Target, an ATP-cone domain-containing protein from Lahexavirus: MVEVVNKGFQEPFDINRIIESVQTAMENAGYQDLQDALQIALEVQSKVLDKDVVSTEVLLDLVMERLMDLGNVYILKSYLLKSLGVPG

Starting nanobody, numbered sequentially like the target: QVQLVESGGGLVQAGGSLRLSCAASGRTDSINLTGWFRQAPGKERDIVAAIHSGNGKTYYADSVKGRFTISRDNAKNTVYLQMNSLKPEDTAVYYCNAFFASGGGFGLEGSWGQGTQVTVSS

Computed backbone of the complex, before any changes:
């Protein structure tokens, strides 16, 4: 079982957290078909299944790469800005 | 901290070409993505193109696909935006910036600069 390092704590990898993060970016961008969020999360999972430990930063980067492949400017922008805790 | 400076804008006729440069100075070992953005009067700043630092994967907004090309020259620490088949709708101030992953999100490498004006006349 892959573990995620977040702020010095390890916790089990949870695909639902990735799905929710992508869904939030899509919803904030006005995109309502969320099937792609599951596909992205499954692809990220496949990249880390053989690791013992992965950082949150690696997961963020993997999601960003998949959003670049998806090609929707509003979703990618939302994901990058949402992850920063966009001011306000 | 990294300084990112845009250059290469100008006035060009529709159908013409320009090449923008985003020169980086300082150190940023953890940059994940460098992007070009544009802002037309009265509109929000939108991403136009981006390039992944690690694998060189590129991203383009639909409005520029097939016309714009982003590239990176590692020796010069510079990211370029080649803009071909320019349209009046491409008129905007163009900015570059970079993102790094830290903790639970992405941070910007620097403040938005003054940008470089691109004006496309018909």
């Amino acid at each position: 079982m892959v573990e995620v390092v977040n702020k010095g704590f390890q916790e089990p990898f949870d695909i639902n957290r990735i799905i929710e993060s992508v869904q939030t970016a899509m919803e904030n961008a006005g995109y309502q078909d969320l099937q792609d969020a599951l596909q992205i999360a499954l692809e990220v999972q496949s990249k880390v299944l053989d690791k013992d430990v992965v950082s949150t930063e690696v997961l963020l980067d993997l999601v960003m790469e998949r959003l670049m492949d998806l090609g929707n400017v509003y979703i990618l922008k939302s994901y990058l800005l949402k992850s920063l805790g966009v001011p306000g | 901290q990294v300084q990112l400076v845009e250059s290469g804008g100008g006035l060009v006729q529709a159908g013409g070409s320009l090449r923008l440069s985003c020169a980086a100075s300082g150190r940023t070992d953890s940059i994940n993505l460098t992007g070009w953005f544009r802002q037309a009067p009265g509109k929000e700043r939108d991403i136009v193109a981006a390039i992944h630092s690690g694998n060189g994967k590129t991203y383009y907004a639909d409005s520029v696909k097939g016309r714009f090309t982003i590239s990176r020259d590692n020796a010069k620490n510079t990211v370029y935006l080649q803009m071909n088949s320019l349209k009046p709708e491409d008129t905007a101030v163009y900015y570059c910036n970079a993102f790094f992953a830290s903790g639970g999100g992405f941070g910007l490498e620097g403040s938005w600069g003054q940008g470089t004006q691109v004006t496309v006349s018909s």

All structures and effects on binding described here were computed, not measured.

## Design 1: position 106

The first substitution was phenylalanine 106 to tyrosine, in the binder's CDR3, where the ring had rested against target Leu60, Met64, Tyr79 and Leu80. The modelled interaction got stronger, and this design became the template for further substitutions. Tyr106 occupied a different site, against target Arg17, Thr56 and Leu59, whose more polar character probably suited its hydroxyl. The backbone of binder Gly105 also gained a hydrogen bond to target Thr56.

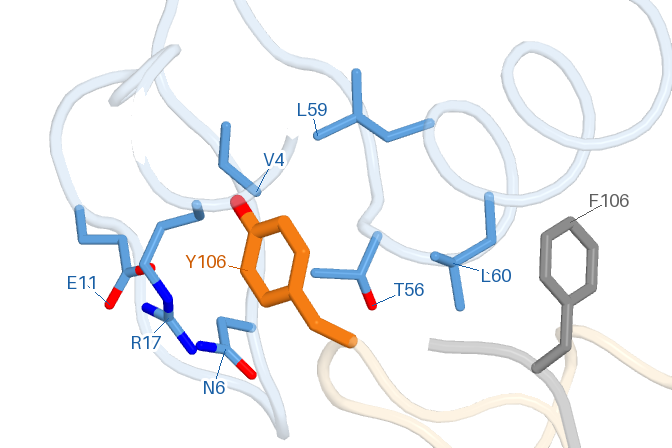
Phenylalanine 106 (gray, old binder laid onto the new pose) to tyrosine (orange), with target Arg17, Thr56, Leu59 and Leu60 in blue. Each close-up shows one of several predicted models, with close polar atoms joined by dashes; the description keeps to bonds found in a majority of the models.

## Design 2: positions 32 and 105

Asparagine 32 to arginine, in CDR1, came with glycine 105 to leucine. The asparagine had hydrogen-bonded to target Asp61 and touched Met64, while the glycine backbone had bonded to target Thr56. The modelled interaction weakened, so the template stayed. Arg32 formed a salt bridge with target Asp61, and Leu105 met target Asn6, Glu11 and Arg17. Losing the Thr56 bond may have outweighed these gains, but neither substitution was tested alone.

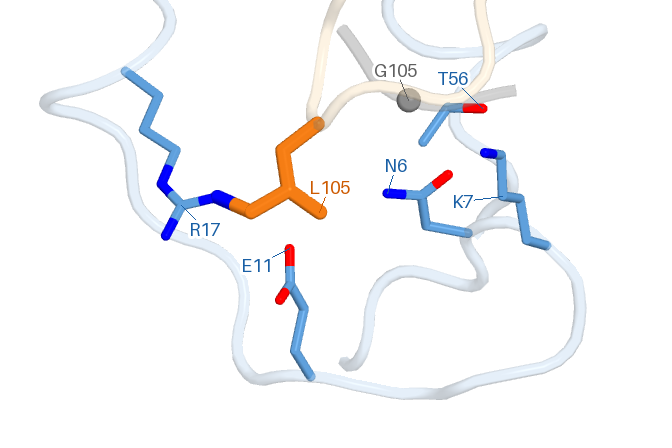
Glycine 105 to leucine, with target Asn6, Glu11, Arg17 and Thr56.

## Design 3: positions 32 and 52

Asparagine 32 to arginine was next paired with histidine 52 to leucine, in CDR2. Both old residues had hydrogen-bonded to target Asp61, and the histidine had also touched Glu65 and Met68. The pair strengthened the modelled interaction and was kept. Arg32 again bridged to target Asp61, while Leu52 lay against target Met64, Glu65 and Met68. Since the arginine also appeared in design 2, its partner probably made the difference, with leucine suiting the nonpolar methionines.

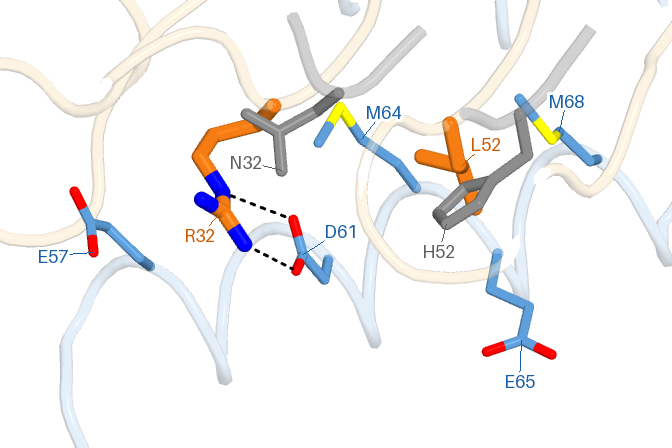
Histidine 52 to leucine and asparagine 32 to arginine, with target Glu57, Asp61, Met64 and Met68.

## Design 4: positions 99, 100 and 103

CDR3 received phenylalanine 99 to leucine, phenylalanine 100 to tryptophan and glycine 103 to aspartate. Phe99 had contacted target Leu80 and Leu84, Phe100 had lacked a consistent partner, and Gly103 had grazed target Asn6 and Lys7. A stronger modelled interaction made this the template. Leu99 retained the leucine contacts, Trp100 stayed unengaged, and Asp103 formed a salt bridge to target Lys7 and a backbone hydrogen bond to Asn6. Binder Arg32 added a salt bridge to target Glu57. The loop may have settled better, though no single substitution could be credited.

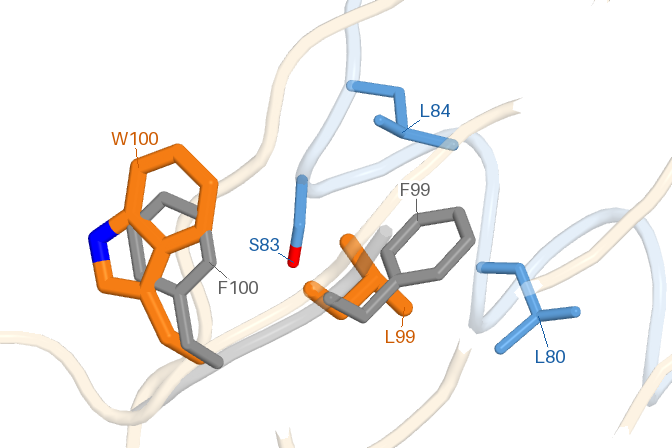
Phenylalanine 99 to leucine and phenylalanine 100 to tryptophan, with target Leu80, Ser83 and Leu84.

## Design 5: positions 52 and 57

Leucine 52 to tyrosine and lysine 57 to arginine altered CDR2. Both old side chains had touched target Glu65 and Met68, with the leucine also reaching Met64 and the lysine pairing with Asp69. The modelled interaction became much weaker, and both were dropped. No reliable pose emerged, so crowding by the larger residues was only a guess.

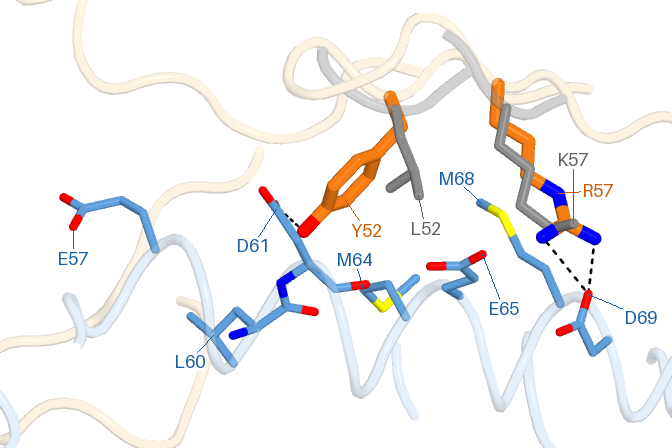
Leucine 52 to tyrosine and lysine 57 to arginine, with target Met64, Glu65, Met68 and Asp69.

## Design 6: positions 54 and 107

Glycine 54 to serine in CDR2 and glycine 107 to glutamate in CDR3 replaced residues that had brushed target Asp61 and Leu60, respectively. The modelled interaction hardly changed, and the template stood. Neither new side chain engaged firmly. New backbone hydrogen bonds from binder Gly104 may have offset losses that included the salt bridge to target Lys7.

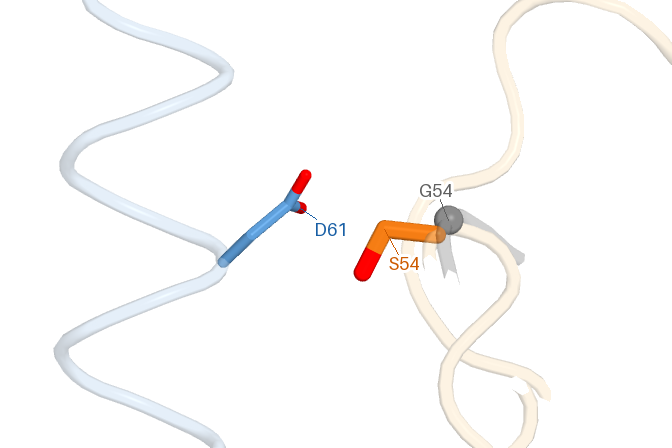
Glycine 54 to serine, with target Asp61.

## Design 7: positions 59 and 107

Tyrosine 59 to histidine, in CDR2, accompanied glycine 107 to aspartate. The tyrosine had leaned on target Met68 and Leu76, and the glycine had skimmed Leu60. This left the modelled interaction far weaker and was discarded. His59 kept the tyrosine's partners, but binder Asn97 and Leu99 lost target Leu84. Either a more polar ring on a hydrophobic patch or a disturbed CDR3 could have been responsible.

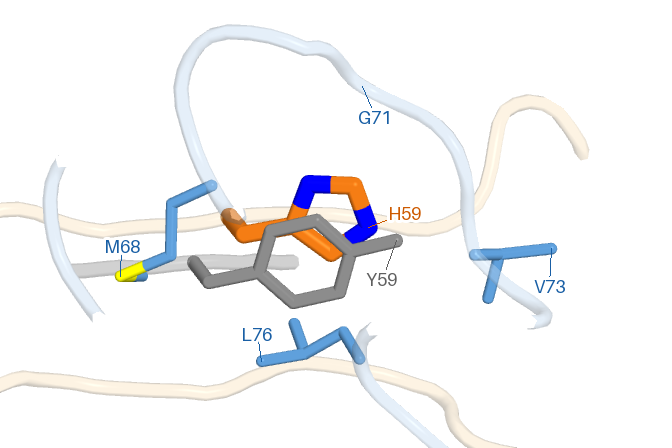
Tyrosine 59 to histidine, with target Met68, Gly71, Val73 and Leu76.

## Design 8: position 109

Glutamate 109 to aspartate shortened a CDR3 residue in marginal contact with target Ser83. The modelled interaction weakened sharply, so glutamate stayed. Asp109 was equally peripheral, but binder Tyr106 lost target Val4 and its hydrogen bond to the Asp14 backbone. With the charge unchanged, an indirect shift of the loop seemed the likeliest cause.

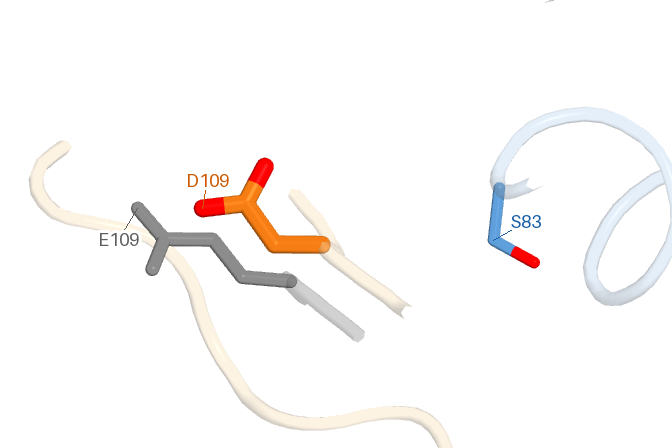
Glutamate 109 to aspartate, with target Ser83.

## Design 9: positions 104 and 106

Glycine 104 to proline was combined with tyrosine 106 to phenylalanine. The glycine had grazed target Asn6; the tyrosine had nestled against target Val4, Arg17, Ile18 and Leu59 and bonded to the Asp14 backbone. The result, a much weaker modelled interaction, left the template in place. Phe106 occupied the same site without the Val4 contact or Asp14 bond. The missing hydroxyl probably mattered, although proline may also have constrained the loop.

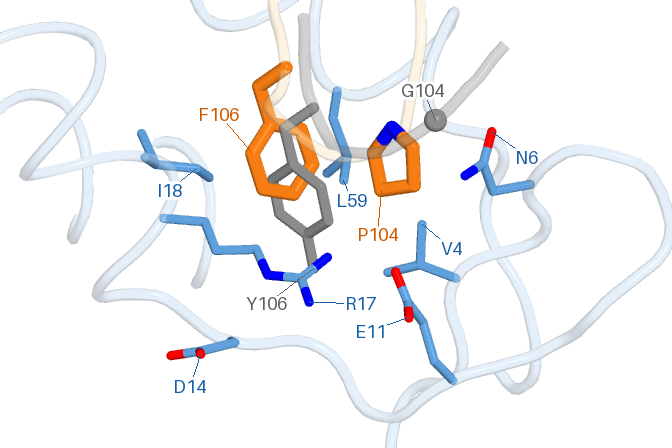
Tyrosine 106 to phenylalanine and glycine 104 to proline, with target Val4, Asn6, Asp14 and Arg17.

## Design 10: position 103

Aspartate 103 to glycine reverted the residue linked to target Asn6 and Lys7. The modelled interaction held steady, and the template kept aspartate. Gly103 made only faint contact with either, suggesting that the salt bridge was dispensable and that design 4 owed more to its other substitutions.

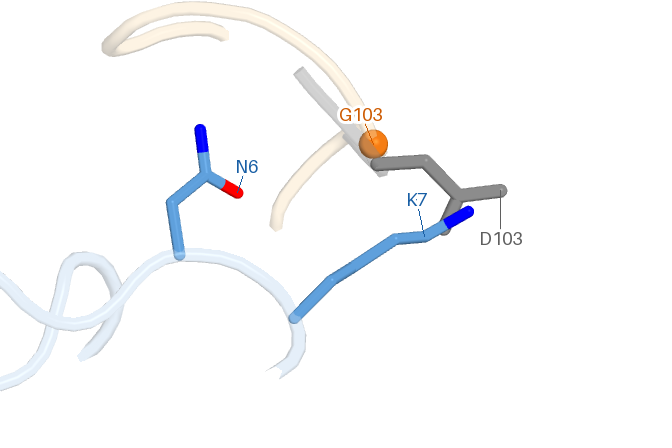
Aspartate 103 to glycine, with target Asn6 and Lys7.

## Design 11: position 105

Glycine 105 to lysine changed a residue whose backbone had hydrogen-bonded to target Asn6. With the modelled interaction about the same, it was not adopted. Lys105 merely brushed target Asn6 and Thr56, apparently finding room but no useful partner.

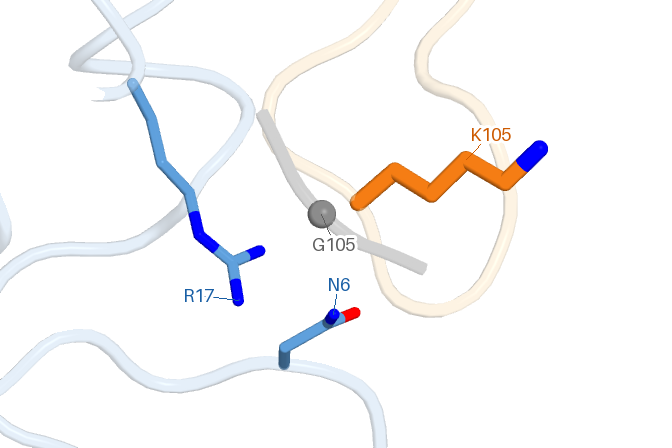
Glycine 105 to lysine, with target Asn6 and Arg17.

## Design 12: position 99

Leucine 99 to methionine varied the side chain lying against target Leu80 and Leu84. The modelled interaction was essentially unchanged, and leucine remained. Met99 touched the same residues, so either nonpolar chain seemed adequate.

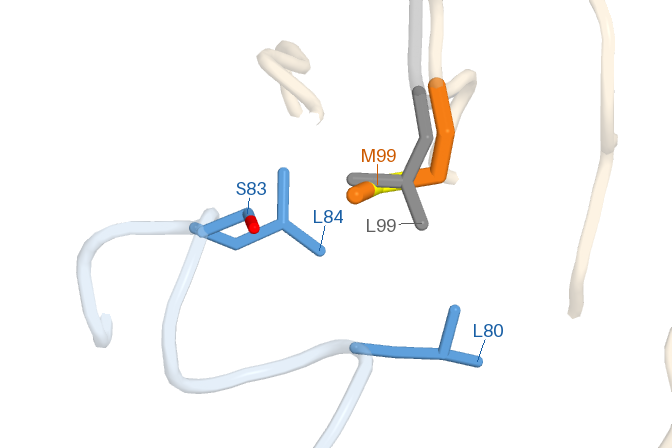
Leucine 99 to methionine, with target Leu80, Ser83 and Leu84.

## Design 13: positions 97 and 105

Asparagine 97 to tyrosine joined glycine 105 to leucine in CDR3. The asparagine had touched target Leu84, and the glycine backbone had bonded to target Asn6. The modelled interaction grew stronger, and both entered the template. Tyr97 covered target Leu80 and Leu84, while Leu105 spread across target Val4, Val5, Asn6, Phe9 and Glu11. Extra buried nonpolar surface was the likely benefit. Leu105 had not reached those valines or the phenylalanine in design 2, suggesting that its fit depended on the surrounding sequence.

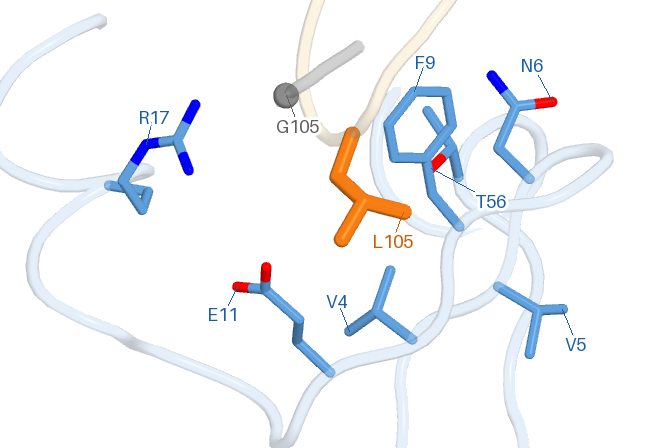
Glycine 105 to leucine, with target Val4, Val5, Asn6, Phe9 and Glu11.

## Design 14: positions 104, 106 and 109

The substitutions were glycine 104 to asparagine, tyrosine 106 to lysine and glutamate 109 to isoleucine. On the target, the glycine had bonded to Asn6, the tyrosine had filled the site around Ile18, and the glutamate had skimmed Ser83. The modelled interaction got far weaker, and none was kept. Asn104 and Lys106 made no lasting contact. Lysine plausibly fared poorly because it removed the ring and brought positive charge toward target Arg17, though its effect was not isolated.

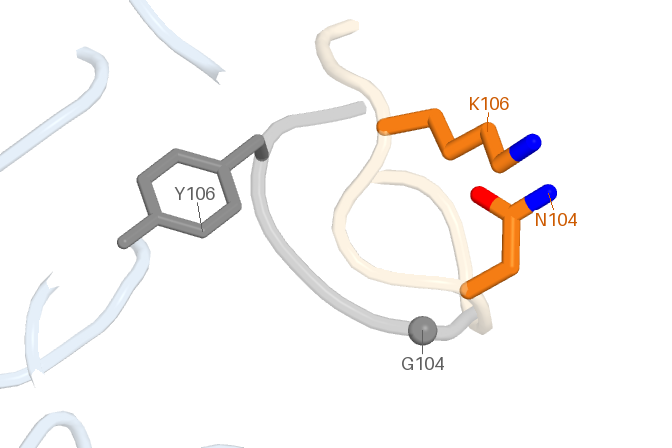
Tyrosine 106 to lysine and glycine 104 to asparagine, with the old binder laid onto the new pose and no target residue near enough to draw.

## Design 15: positions 54 and 104

Glycine 54 to tyrosine came with glycine 104 to leucine. The former glycine had grazed target Asp61, and the latter had bonded to Asn6. The modelled interaction stayed level, so the template was retained. Tyr54 rested on target Asp61 and hydrogen-bonded to Glu65, while Leu104 preserved the backbone bond. Binder Lys57 came close to the like-charged target Arg66, perhaps cancelling the gains.

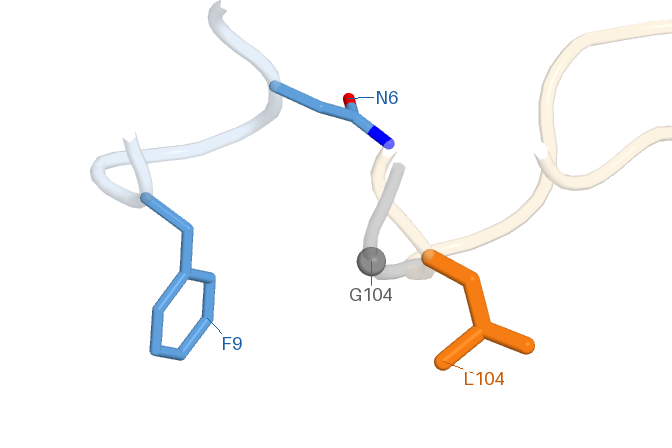
Glycine 104 to leucine, with target Asn6 and Phe9.

## Design 16: positions 97 and 104

Tyrosine 97 to asparagine and glycine 104 to asparagine replaced the ring on target Leu80 and Leu84 and a backbone partner of target Asn6. The modelled interaction weakened greatly, and both were set aside. Asn97 lacked the Leu80 contact; Asn104 kept its bond, but binder Leu105 and Leu108 lost target Phe9 and Tyr79, respectively. Reduced hydrophobic contact was the probable cost, and either substitution could have contributed.

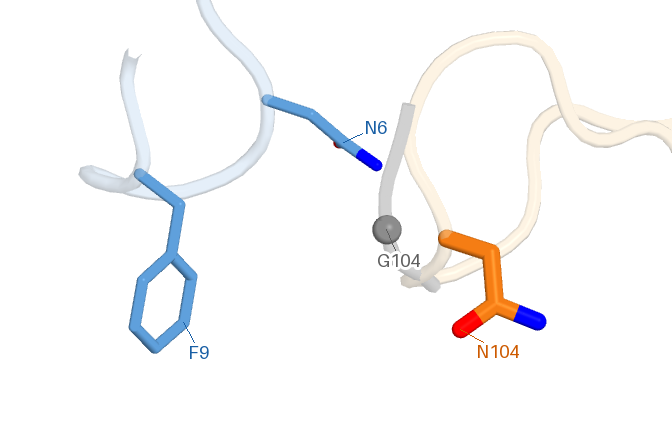
Glycine 104 to asparagine, with target Asn6 and Phe9.

## Design 17: positions 97 and 98

Tyrosine 97 to arginine was paired with alanine 98 to glycine. The tyrosine had covered target Leu80 and Leu84, and the alanine had just reached Leu84. Little changed in the modelled interaction, and the template stood. Gly98 made no consistent contact, while Arg97 hydrogen-bonded to the target's Leu80 backbone, possibly compensating for the lost ring.

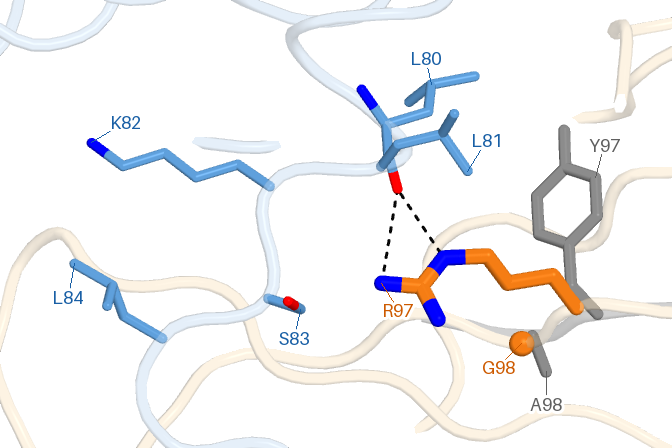
Tyrosine 97 to arginine and alanine 98 to glycine, with target Leu80 through Leu84.

## What the predictions favored

Design 13 was the best overall, with a far stronger modelled interaction than the starting nanobody and a confidently predicted interface. Its new residues were Arg32, Leu52, Tyr97, Leu99, Trp100, Asp103, Leu105 and Tyr106.

Final sequence: QVQLVESGGGLVQAGGSLRLSCAASGRTDSIRLTGWFRQAPGKERDIVAAILSGNGKTYYADSVKGRFTISRDNAKNTVYLQMNSLKPEDTAVYYCYALWASDGLYGLEGSWGQGTQVTVSS

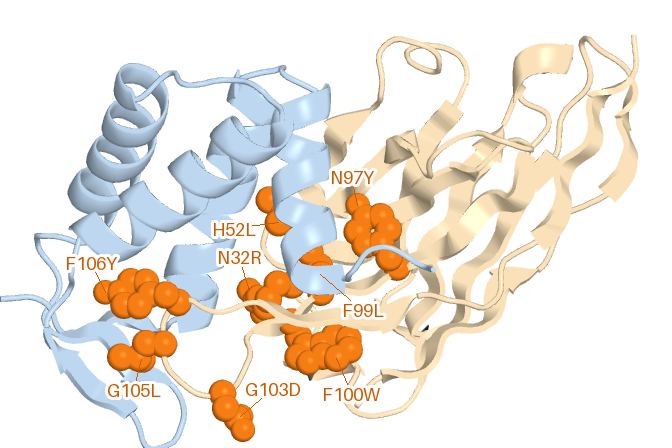
The final complex, with the target pale blue, the binder pale orange and the substituted side chains as orange spheres.

The predictions most clearly favored tyrosine at binder position 106, against target Val4, Arg17, Ile18 and Leu59 and bonded to the Asp14 backbone. In combined substitutions, they favored leucine at 105 on the target's strands, leucine at 52 on target Met64 and Met68, and a large residue at 97 with an aliphatic one at 99 near target Leu80 and Leu84. Binder Tyr59 and framework Phe37, Ile47 and Trp112 extended this nonpolar contact.

Complementary charges surrounded it: binder Arg32 with target Glu57 and Asp61, binder Lys57 with target Asp69, and binder Glu44 and Asp46 with target Lys77. Binder positions 54 and 103 tolerated change.

The predictions argued against shortening binder Glu109 to aspartate. With less certainty, because these changes came in combinations, they also disfavored replacing Tyr106, enlarging 52 and 57 together, pairing histidine at 59 with aspartate at 107, and placing proline or asparagine at 104, where leucine was tolerated.